Scientist: What is the target, and where does the binder sit?

Colleague: It is a PilZ domain-containing protein from Xanthomonadales, possibly just one domain of it. The site consists of exposed strands and neighboring loops, which a 94-residue minibinder meets with its own strands and a helix. Every structure and binding outcome here is computed, not measured.

Scientist: The target sequence is: MRWYTADFDALSWHDVSVHGLRIVEGAHGVAELQLDIDFILEWVDAGHGGVRFRVAQAMLQFHEVSGLRLALDYVACSAGTTPFSIDAIRREPLRPPADGAGEAGADGANDYGPWRWRIEVNWPEGFLDFEASGFSQWLVGDPRDQDAPSLASSERL

The starting binder is: LPENTKVIIKEGEDAKLDLDFEKLDLKQDVIIVFKNGDNANIVVIPKDEKGLWLFFTSIDNVDLLEEEIEKLIERSEKFRKAMKELDKEKEKEQ

Modelled complex:
Amino acid sequence: MRWYTADFDALSWHDVSVHGLRIVEGAHGVAELQLDIDFILEWVDAGHGGVRFRVAQAMLQFHEVSGLRLALDYVACSAGTTPFSIDAIRREPLRPPADGAGEAGADGANDYGPWRWRIEVNWPEGFLDFEASGFSQWLVGDPRDQDAPSLASSERL
Amino acid sequence: LPENTKVIIKEGEDAKLDLDFEKLDLKQDVIIVFKNGDNANIVVIPKDEKGLWLFFTSIDNVDLLEEEIEKLIERSEKFRKAMKELDKEKEKEQ
Repeated sequence: MRWYTADFDALSWHDVSVHGLRIVEGAHGVAELQLDIDFILEWVDAGHGGVRFRVAQAMLQFHEVSGLRLALDYVACSAGTTPFSIDAIRREPLRPPADGAGEAGADGANDYGPWRWRIEVNWPEGFLDFEASGFSQWLVGDPRDQDAPSLASSERL
Repeated sequence: LPENTKVIIKEGEDAKLDLDFEKLDLKQDVIIVFKNGDNANIVVIPKDEKGLWLFFTSIDNVDLLEEEIEKLIERSEKFRKAMKELDKEKEKEQ
């Protein structure tokens, strides 16, 4: 199962745990950024006041990355609960629509950038900020139904 | 710990990680520990000739700090090997 930049508006990374990241040098001063995540495929109502999660280990890879900065603020963090987790991923076009073009129609929603991306971190407070042409995401493990939004070490690659 | 490992411990108002990857030049393995009471957040940055990796974990008992750092290093080595094998398999399937 794979996702691409065109799927962005249908995806949510809220409360997704990030266990690591990898920067691979590319051509022409750009790189590939890989995030090792526990992707929440589904938030499942368990009844009886509970929520269960369908979770799989995934690789989230951004393409043609430049200007990458990571900031995590542990000053107000009184407890270590998870490695860190994503609140949201946001993007803005680096090149605004051409003058007089107006809003492109829904079929123009497949613009592949480049974009300015910001991954807002939930805990601790922080962000990743970078430019990239887009992303690909794929599963590296089988989905599991569980009570926690993250996978144990033994359940990961 | 590998012999050539730099360990950095941060507490209080210095407990921030701020990396500009265009300026980052890693000469050795780096471990950064952000302590807050009995809790710690740990970042392991192994030196690798073909890229840069960061691995993250947290603990709620600083008495286990050295043990948990060693476990994170071992997991990082296993994961890096697995990802390199997956990269080779994708290249063969082109």

Trial 1 makes the binder mutations Asn36Ser and Lys90Arg. Asn36 hydrogen-bonds to the backbone of target Cys77, and Lys90 lies near the like-charged target Arg2. What happens?

Colleague: The modelled interface is about as good as the start, which remains the running best. Ser36 loses the hydrogen bond, while Arg90 reaches target Trp138 but stays near target Arg2. These effects may be small, or may cancel.

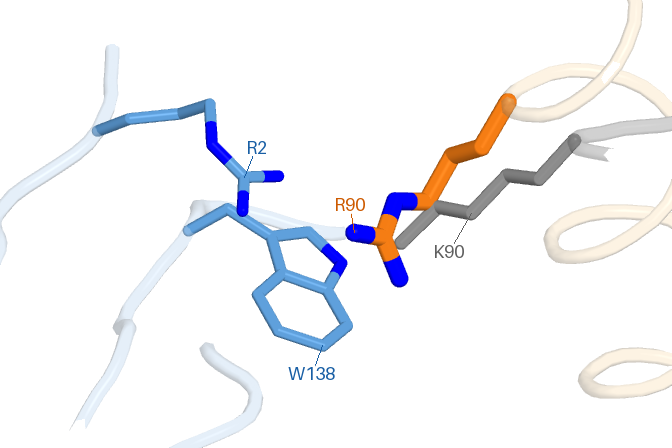
Lys90Arg near target Arg2 and Trp138, with the old side chain gray, the new one orange and target residues blue. Here and below, any dashes link polar atoms that lie close in one sampled model; a bond that most other predictions lack is treated as absent in the text.

Scientist: Trial 2 combines Asn39Tyr, Leu86Trp and Asp87Gln. Asn39 contacts target Ser78 and Ala79, Leu86 grazes target Leu157, and Asp87 forms a salt bridge with target Arg22.

Colleague: Predicted stability hardly changes. Tyr39 still rests on target Ala79, but neither new helix residue holds a steady contact. The Asp87 salt bridge therefore seems dispensable.

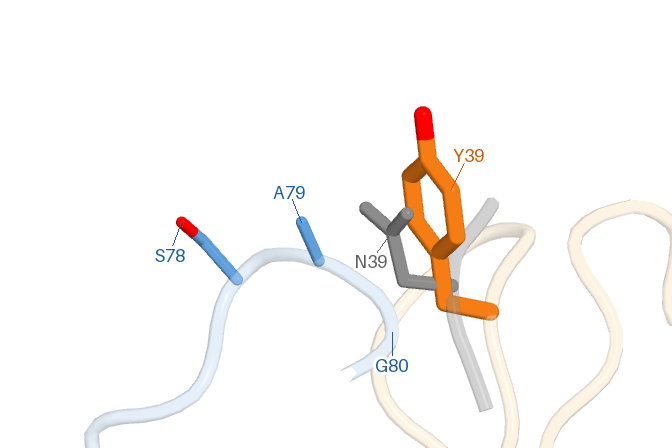
Asn39Tyr beside target Ser78, Ala79 and Gly80.

Scientist: Trial 3 is Leu19Lys with Phe56Ala. Leu19 pairs backbones with target Leu70. Phe56 does so with target His19, and also nestles against target Gly20, Leu21, Leu72, Pro83 and Phe84.

Colleague: The modelled interface deteriorates sharply. Both backbone bonds survive, but Ala56 has none of the ring's packing. An emptied hydrophobic patch is the likely cause, though Lys19 may contribute.

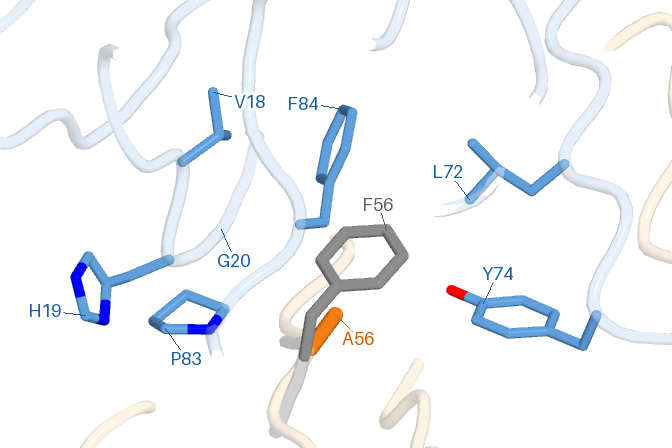
Phe56Ala among target His19, Gly20, Leu72, Pro83 and Phe84.

Scientist: What about Asp18Ser, Phe21Asp and Met83Glu in trial 4? Asp18 pairs with the charge of target Arg69, Phe21 lies against target Ile23, Leu68 and Leu70, and Met83 touches target Met59.

Colleague: They are predicted to destabilize the complex. Glu83 gains a salt bridge to target Arg22, but Ser18 cannot keep the old one, and Asp21 has no lasting contact. A carboxylate probably suits that greasy patch poorly, although its effect is not isolated.

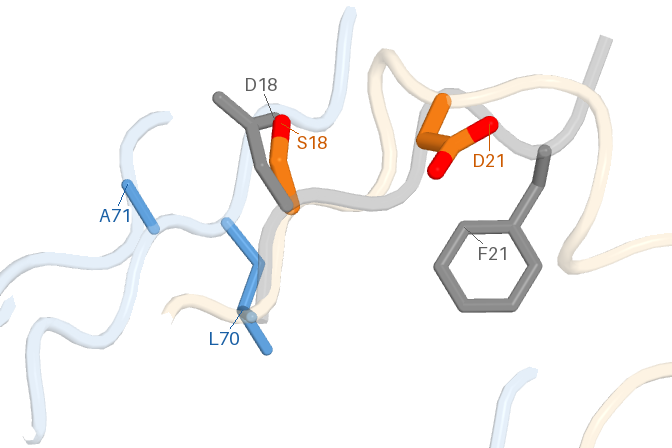
Phe21Asp and Asp18Ser near target Leu70 and Ala71, with the old binder laid onto the new pose.

Scientist: Trial 5 pairs Asn36Lys with Phe79Tyr. Asn36 bonds to target Cys77, and Phe79 leans on target Asp36 and Leu157.

Colleague: The modelled interface holds level. Lys36 bonds to the backbone of target Val75 and Cys77, and Tyr79 to target Asp36, while binder Ser58 loses its bond to target Thr82. New hydrogen bonds may gain little when they replace bonds to water.

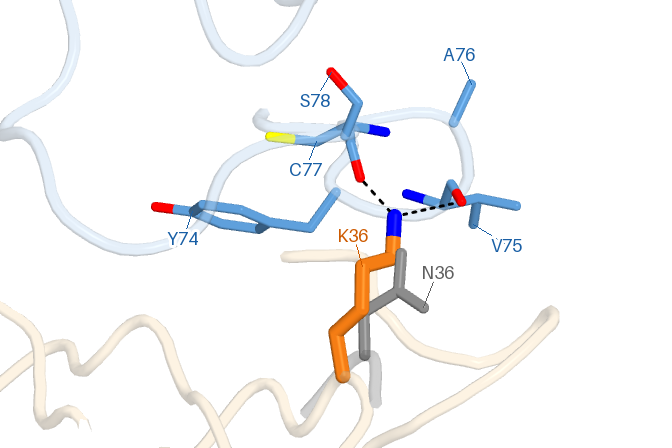
Asn36Lys beside the target loop from Tyr74 to Ser78.

Scientist: Trial 6 brings Glu22Arg and Leu54Asp. Glu22 bonds to the backbone of target Gly67, and Leu54 meets target Leu21 through both backbone pairing and packing.

Colleague: This pair is predicted to destabilize the complex. Arg22 still touches target Gly67, but Asp54 sits near the like-charged target Asp36, and its strand loses backbone bonds to target His19, Leu21 and Ile23. Repulsion and lost hydrophobic contact plausibly unzip the pairing.

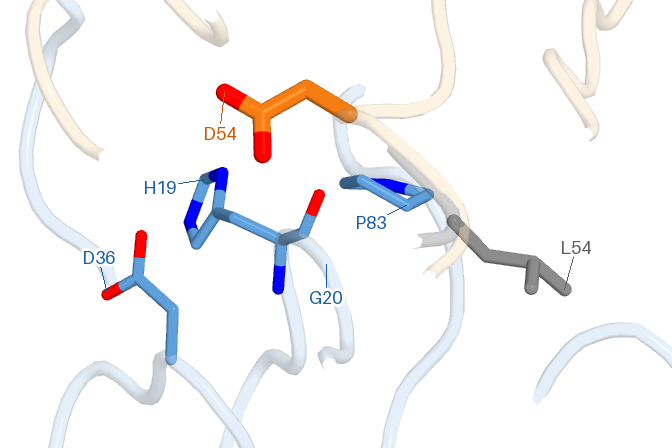
Leu54Asp near target His19, Gly20, Asp36 and Pro83, with the old binder overlaid on the new pose.

Scientist: Trial 7 repeats Asn36Lys and Phe79Tyr and adds Asn39Ile. Asn39 bonds to the backbone of target Ser78 and touches target Ala79.

Colleague: There is no appreciable change in the modelled interface. Ile39 lies against both those residues, Lys36 bonds to target Val75, and Tyr79 to target Asp36. Packing apparently can stand in for the hydrogen bond at binder position 39.

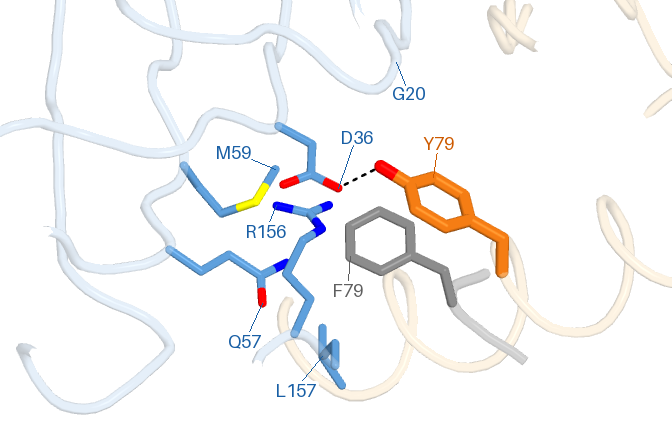
Phe79Tyr near target Asp36, Gln57, Met59 and Leu157.

Scientist: In trial 8 come Leu17Gly and Phe34Tyr. Leu17 pairs backbones with target Leu72 and packs against it, while Phe34 touches target Tyr74.

Colleague: A large deterioration of the modelled interface follows. Tyr34 keeps its contact, but Gly17 disengages, and binder Ala15 loses its backbone bonds to target Tyr74 and Val75. Glycine, flexible and without a side chain, probably loosens this stretch.

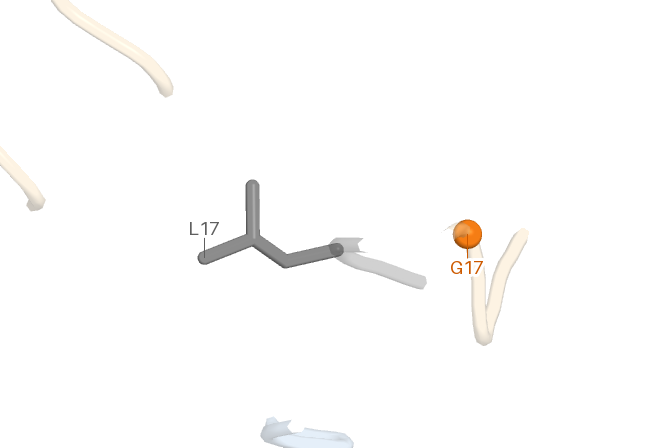
Leu17Gly, with the old binder laid onto the new pose and no target residue close enough to draw.

Scientist: Trial 9 has Phe34Trp and Leu86Asn. Phe34 sits against target Tyr74, and Leu86 only brushes target Leu157.

Colleague: The modelled interface deteriorates. Trp34 still meets target Tyr74 and Asn86 skims target Trp138, but target Val75 loses its bond to binder Ala15 and its contact with binder Lys16. The larger ring may nudge that segment aside.

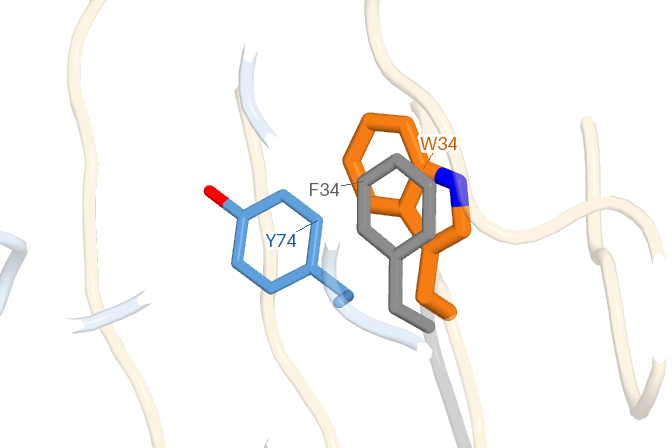
Phe34Trp beside target Tyr74.

Scientist: And Ala15Leu, Met83Val and Lys90Glu in trial 10? Ala15 pairs backbones with target Tyr74 and Val75, Met83 touches target Met59, and Lys90 neighbors target Arg2.

Colleague: They are predicted to destabilize the complex greatly. Val83 keeps its contact and Glu90 gains a salt bridge with target Arg2, yet Leu15 loses target Val75, and binder Asn36 and Ser58 lose their hydrogen bonds. Leucine may be too bulky where the backbones approach closely.

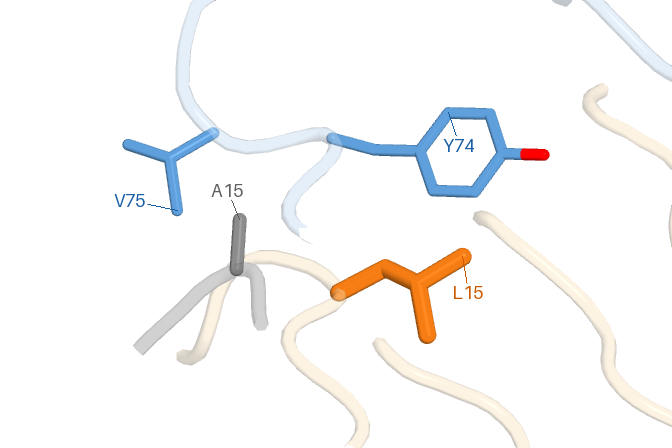
Ala15Leu next to target Tyr74 and Val75.

Scientist: Trial 11 joins Phe34Trp, beside target Tyr74, with Leu54Asn, where the leucine pairs with target Leu21.

Colleague: Here the modelled interface deteriorates severely. Asn54 loses both pairing and packing with target Leu21. Trp34 keeps its contact, but the losses at target Val75 seen in trial 9 recur. Both mutations may hurt, and since neutral asparagine also loses the pairing, binder position 54 seems to need hydrophobicity.

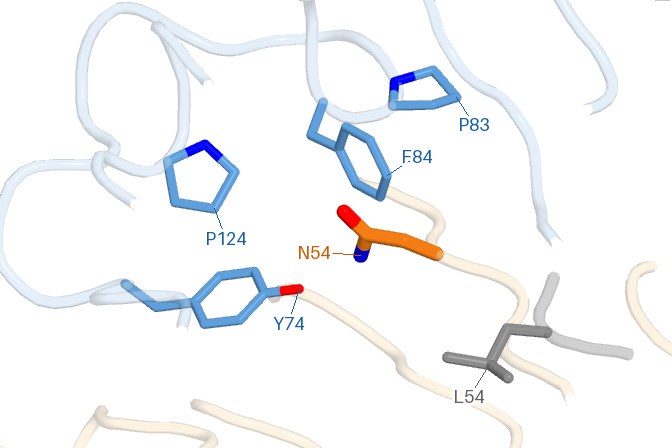
Leu54Asn near target Tyr74, Pro83, Phe84 and Pro124, with the old binder overlaid on the new pose.

Scientist: Trial 12 combines Phe79Tyr, Lys90Glu and Glu93Lys. Phe79 touches target Asp36 and Leu157, Lys90 is near target Arg2, and Glu93 has no regular partner.

Colleague: Predicted stability is much the same, so the start is still the running best. Tyr79 bonds to target Asp36, Glu90 bridges to target Arg2, and Lys93 stays free. Exposed polar pairs seem to add little here. Glu90 also looks an unlikely cause of the decline in trial 10.

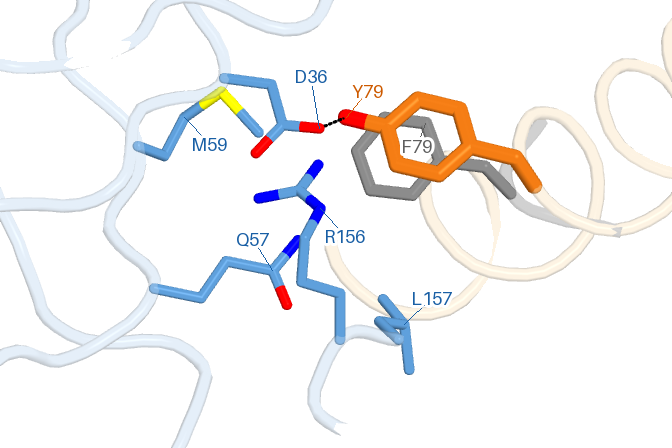
Phe79Tyr among target Asp36, Met59, Arg156 and Leu157.

Scientist: Trial 13 makes Gly51Asp and Thr57Gly. Gly51 only grazes target Ile23, as Thr57 does target Pro83.

Colleague: The modelled interface improves, and this becomes the running best. Asp51 lies against target Arg22 and Val24 and forms a salt bridge with that arginine, while Gly57 makes no steady contact. The new bridge may secure the end of the paired strand, though neither mutation appears alone.

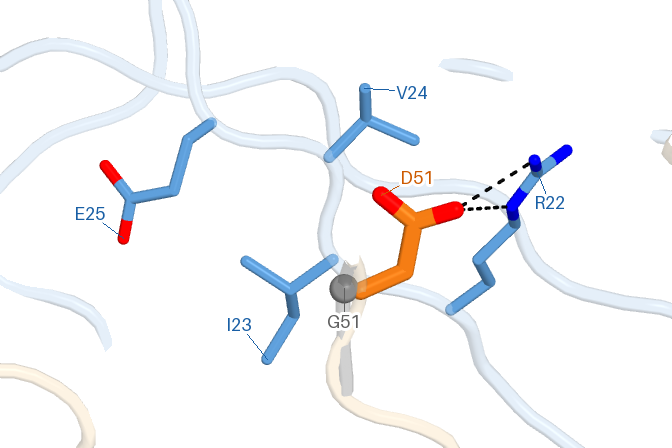
Gly51Asp beside target Arg22, Ile23 and Val24.

Scientist: On that design, trial 14 adds Gly12Glu, Leu17Ile and Phe56Leu. Gly12 brushes target Val75, Leu17 pairs with target Leu72, and Phe56 covers target His19, Gly20, Leu21, Pro83 and Phe84.

Colleague: Together they are predicted to destabilize the complex. Glu12 and Ile17 keep the old contacts, but Leu56 no longer reaches target Gly20 or Leu21. As with alanine, a smaller side chain probably underfills the patch.

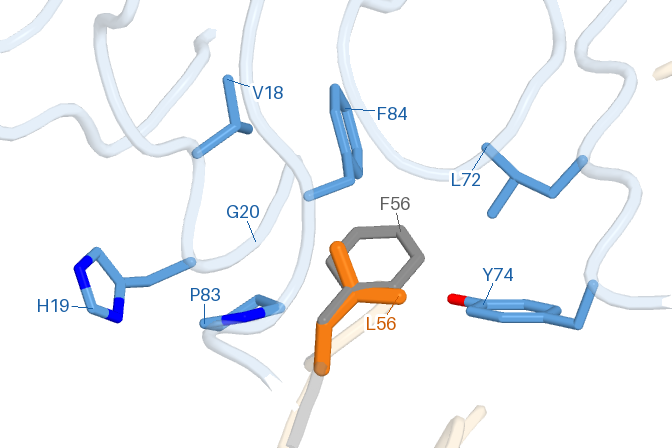
Phe56Leu among target His19, Gly20, Pro83 and Phe84.

Scientist: Trial 15 is Asn4Asp with Asn39Thr. Asn4 has no steady target contact, and Asn39 now touches just target Ala79.

Colleague: The modelled interface is essentially unchanged, and neither mutation is kept. Asp4 remains unengaged, while Thr39 adds a bond to the backbone of target Ala79. Binder position 39 again looks tolerant.

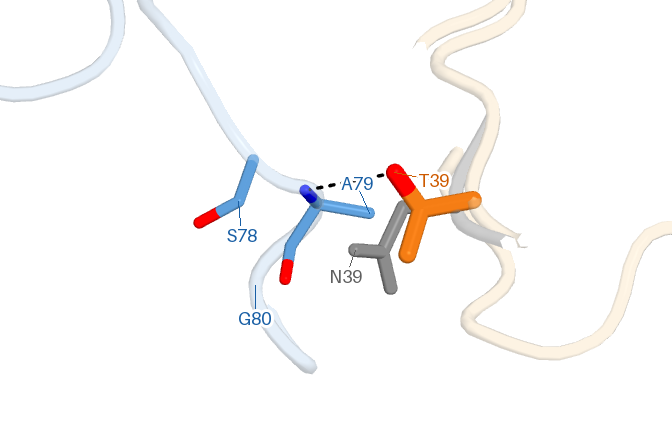
Asn39Thr beside target Ser78, Ala79 and Gly80.

Scientist: Trial 16 brings Val62Asp, Phe79Tyr and Met83Val. Val62 has no stable target partner, Phe79 touches target Asp36, Met59 and Leu157, and Met83 meets target Met59.

Colleague: This set is predicted to stabilize the complex, and it joins the running best. Val83 contacts target Arg22 as well as Met59, Tyr79 rests against target Asp36 and Leu157, and Asp62 stays free. The helix may seat better, but both helix mutations appear earlier in sets that bring no gain, so the contacts do not settle the cause.

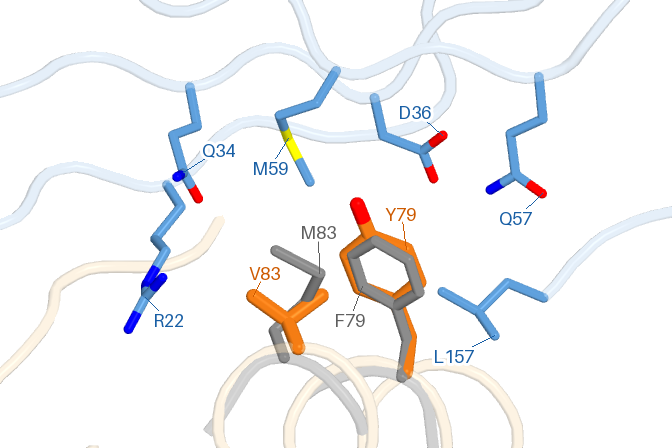
Phe79Tyr and Met83Val near target Arg22, Asp36, Met59 and Leu157.

Scientist: Trial 17 has Ala15Glu, Leu17Asp and Phe56Met. Ala15 pairs with target Tyr74 and Val75, Leu17 with target Leu72, and Phe56 fills the patch around target His19.

Colleague: The modelled interface deteriorates drastically. The binder cannot be placed with confidence, so no contacts can explain it. Charges at nonpolar positions and loss of the ring plausibly undermine both paired strands.

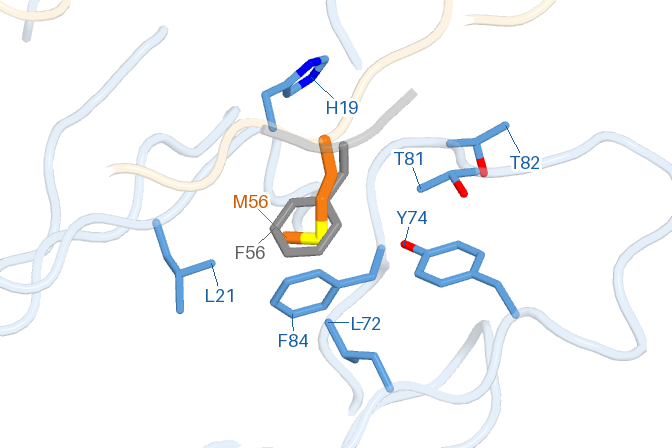
Phe56Met with target His19, Leu21, Leu72 and Phe84.

Scientist: Which design is best overall?

Colleague: The one from trial 16, carrying Gly51Asp, Thr57Gly, Val62Asp, Phe79Tyr and Met83Val. Its modelled interface is confident and greatly improved over the start. Its sequence is: LPENTKVIIKEGEDAKLDLDFEKLDLKQDVIIVFKNGDNANIVVIPKDEKDLWLFFGSIDNDDLLEEEIEKLIERSEKYRKAVKELDKEKEKEQ

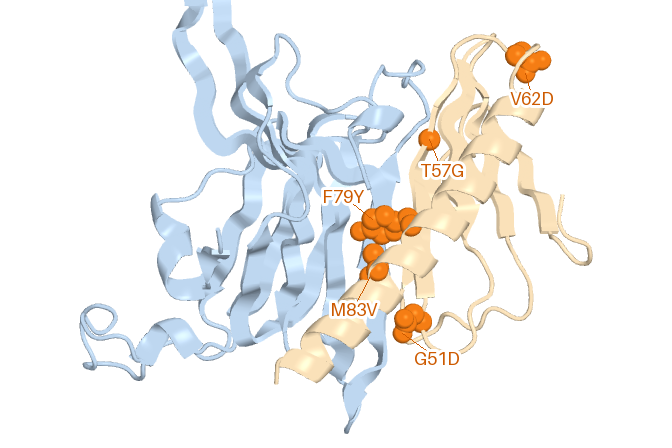
The whole final complex, with the target pale blue, the binder pale orange and side chains that differ from the start as orange spheres.

Scientist: So what does this target want from a binder?

Colleague: The predictions favor backbone pairing along two stretches, supported by hydrophobic side chains. Binder Ala15, Leu17, Leu19 and Phe21 follow the target from Val75 to Leu68, while binder Leu52, Leu54 and Phe56 pair with target Ile23, Leu21 and His19.

Because mutations come in groups, individual preferences are inferences. On the binder, the predictions favor a small residue at 15, aliphatic ones at 17 and 54, and phenylalanine at 21, 34 and 56. Around that core, they favor the sets that put Asp51 beside target Arg22, and Tyr79 and Val83 on the helix. Binder positions 36, 39 and 90 appear permissive.

They disfavor glycine or polar residues at the hydrophobic anchors, extra bulk at binder 15 or 34, and a smaller side chain at binder 56. In these models, a new peripheral salt bridge does not make up for lost strand pairing and packing.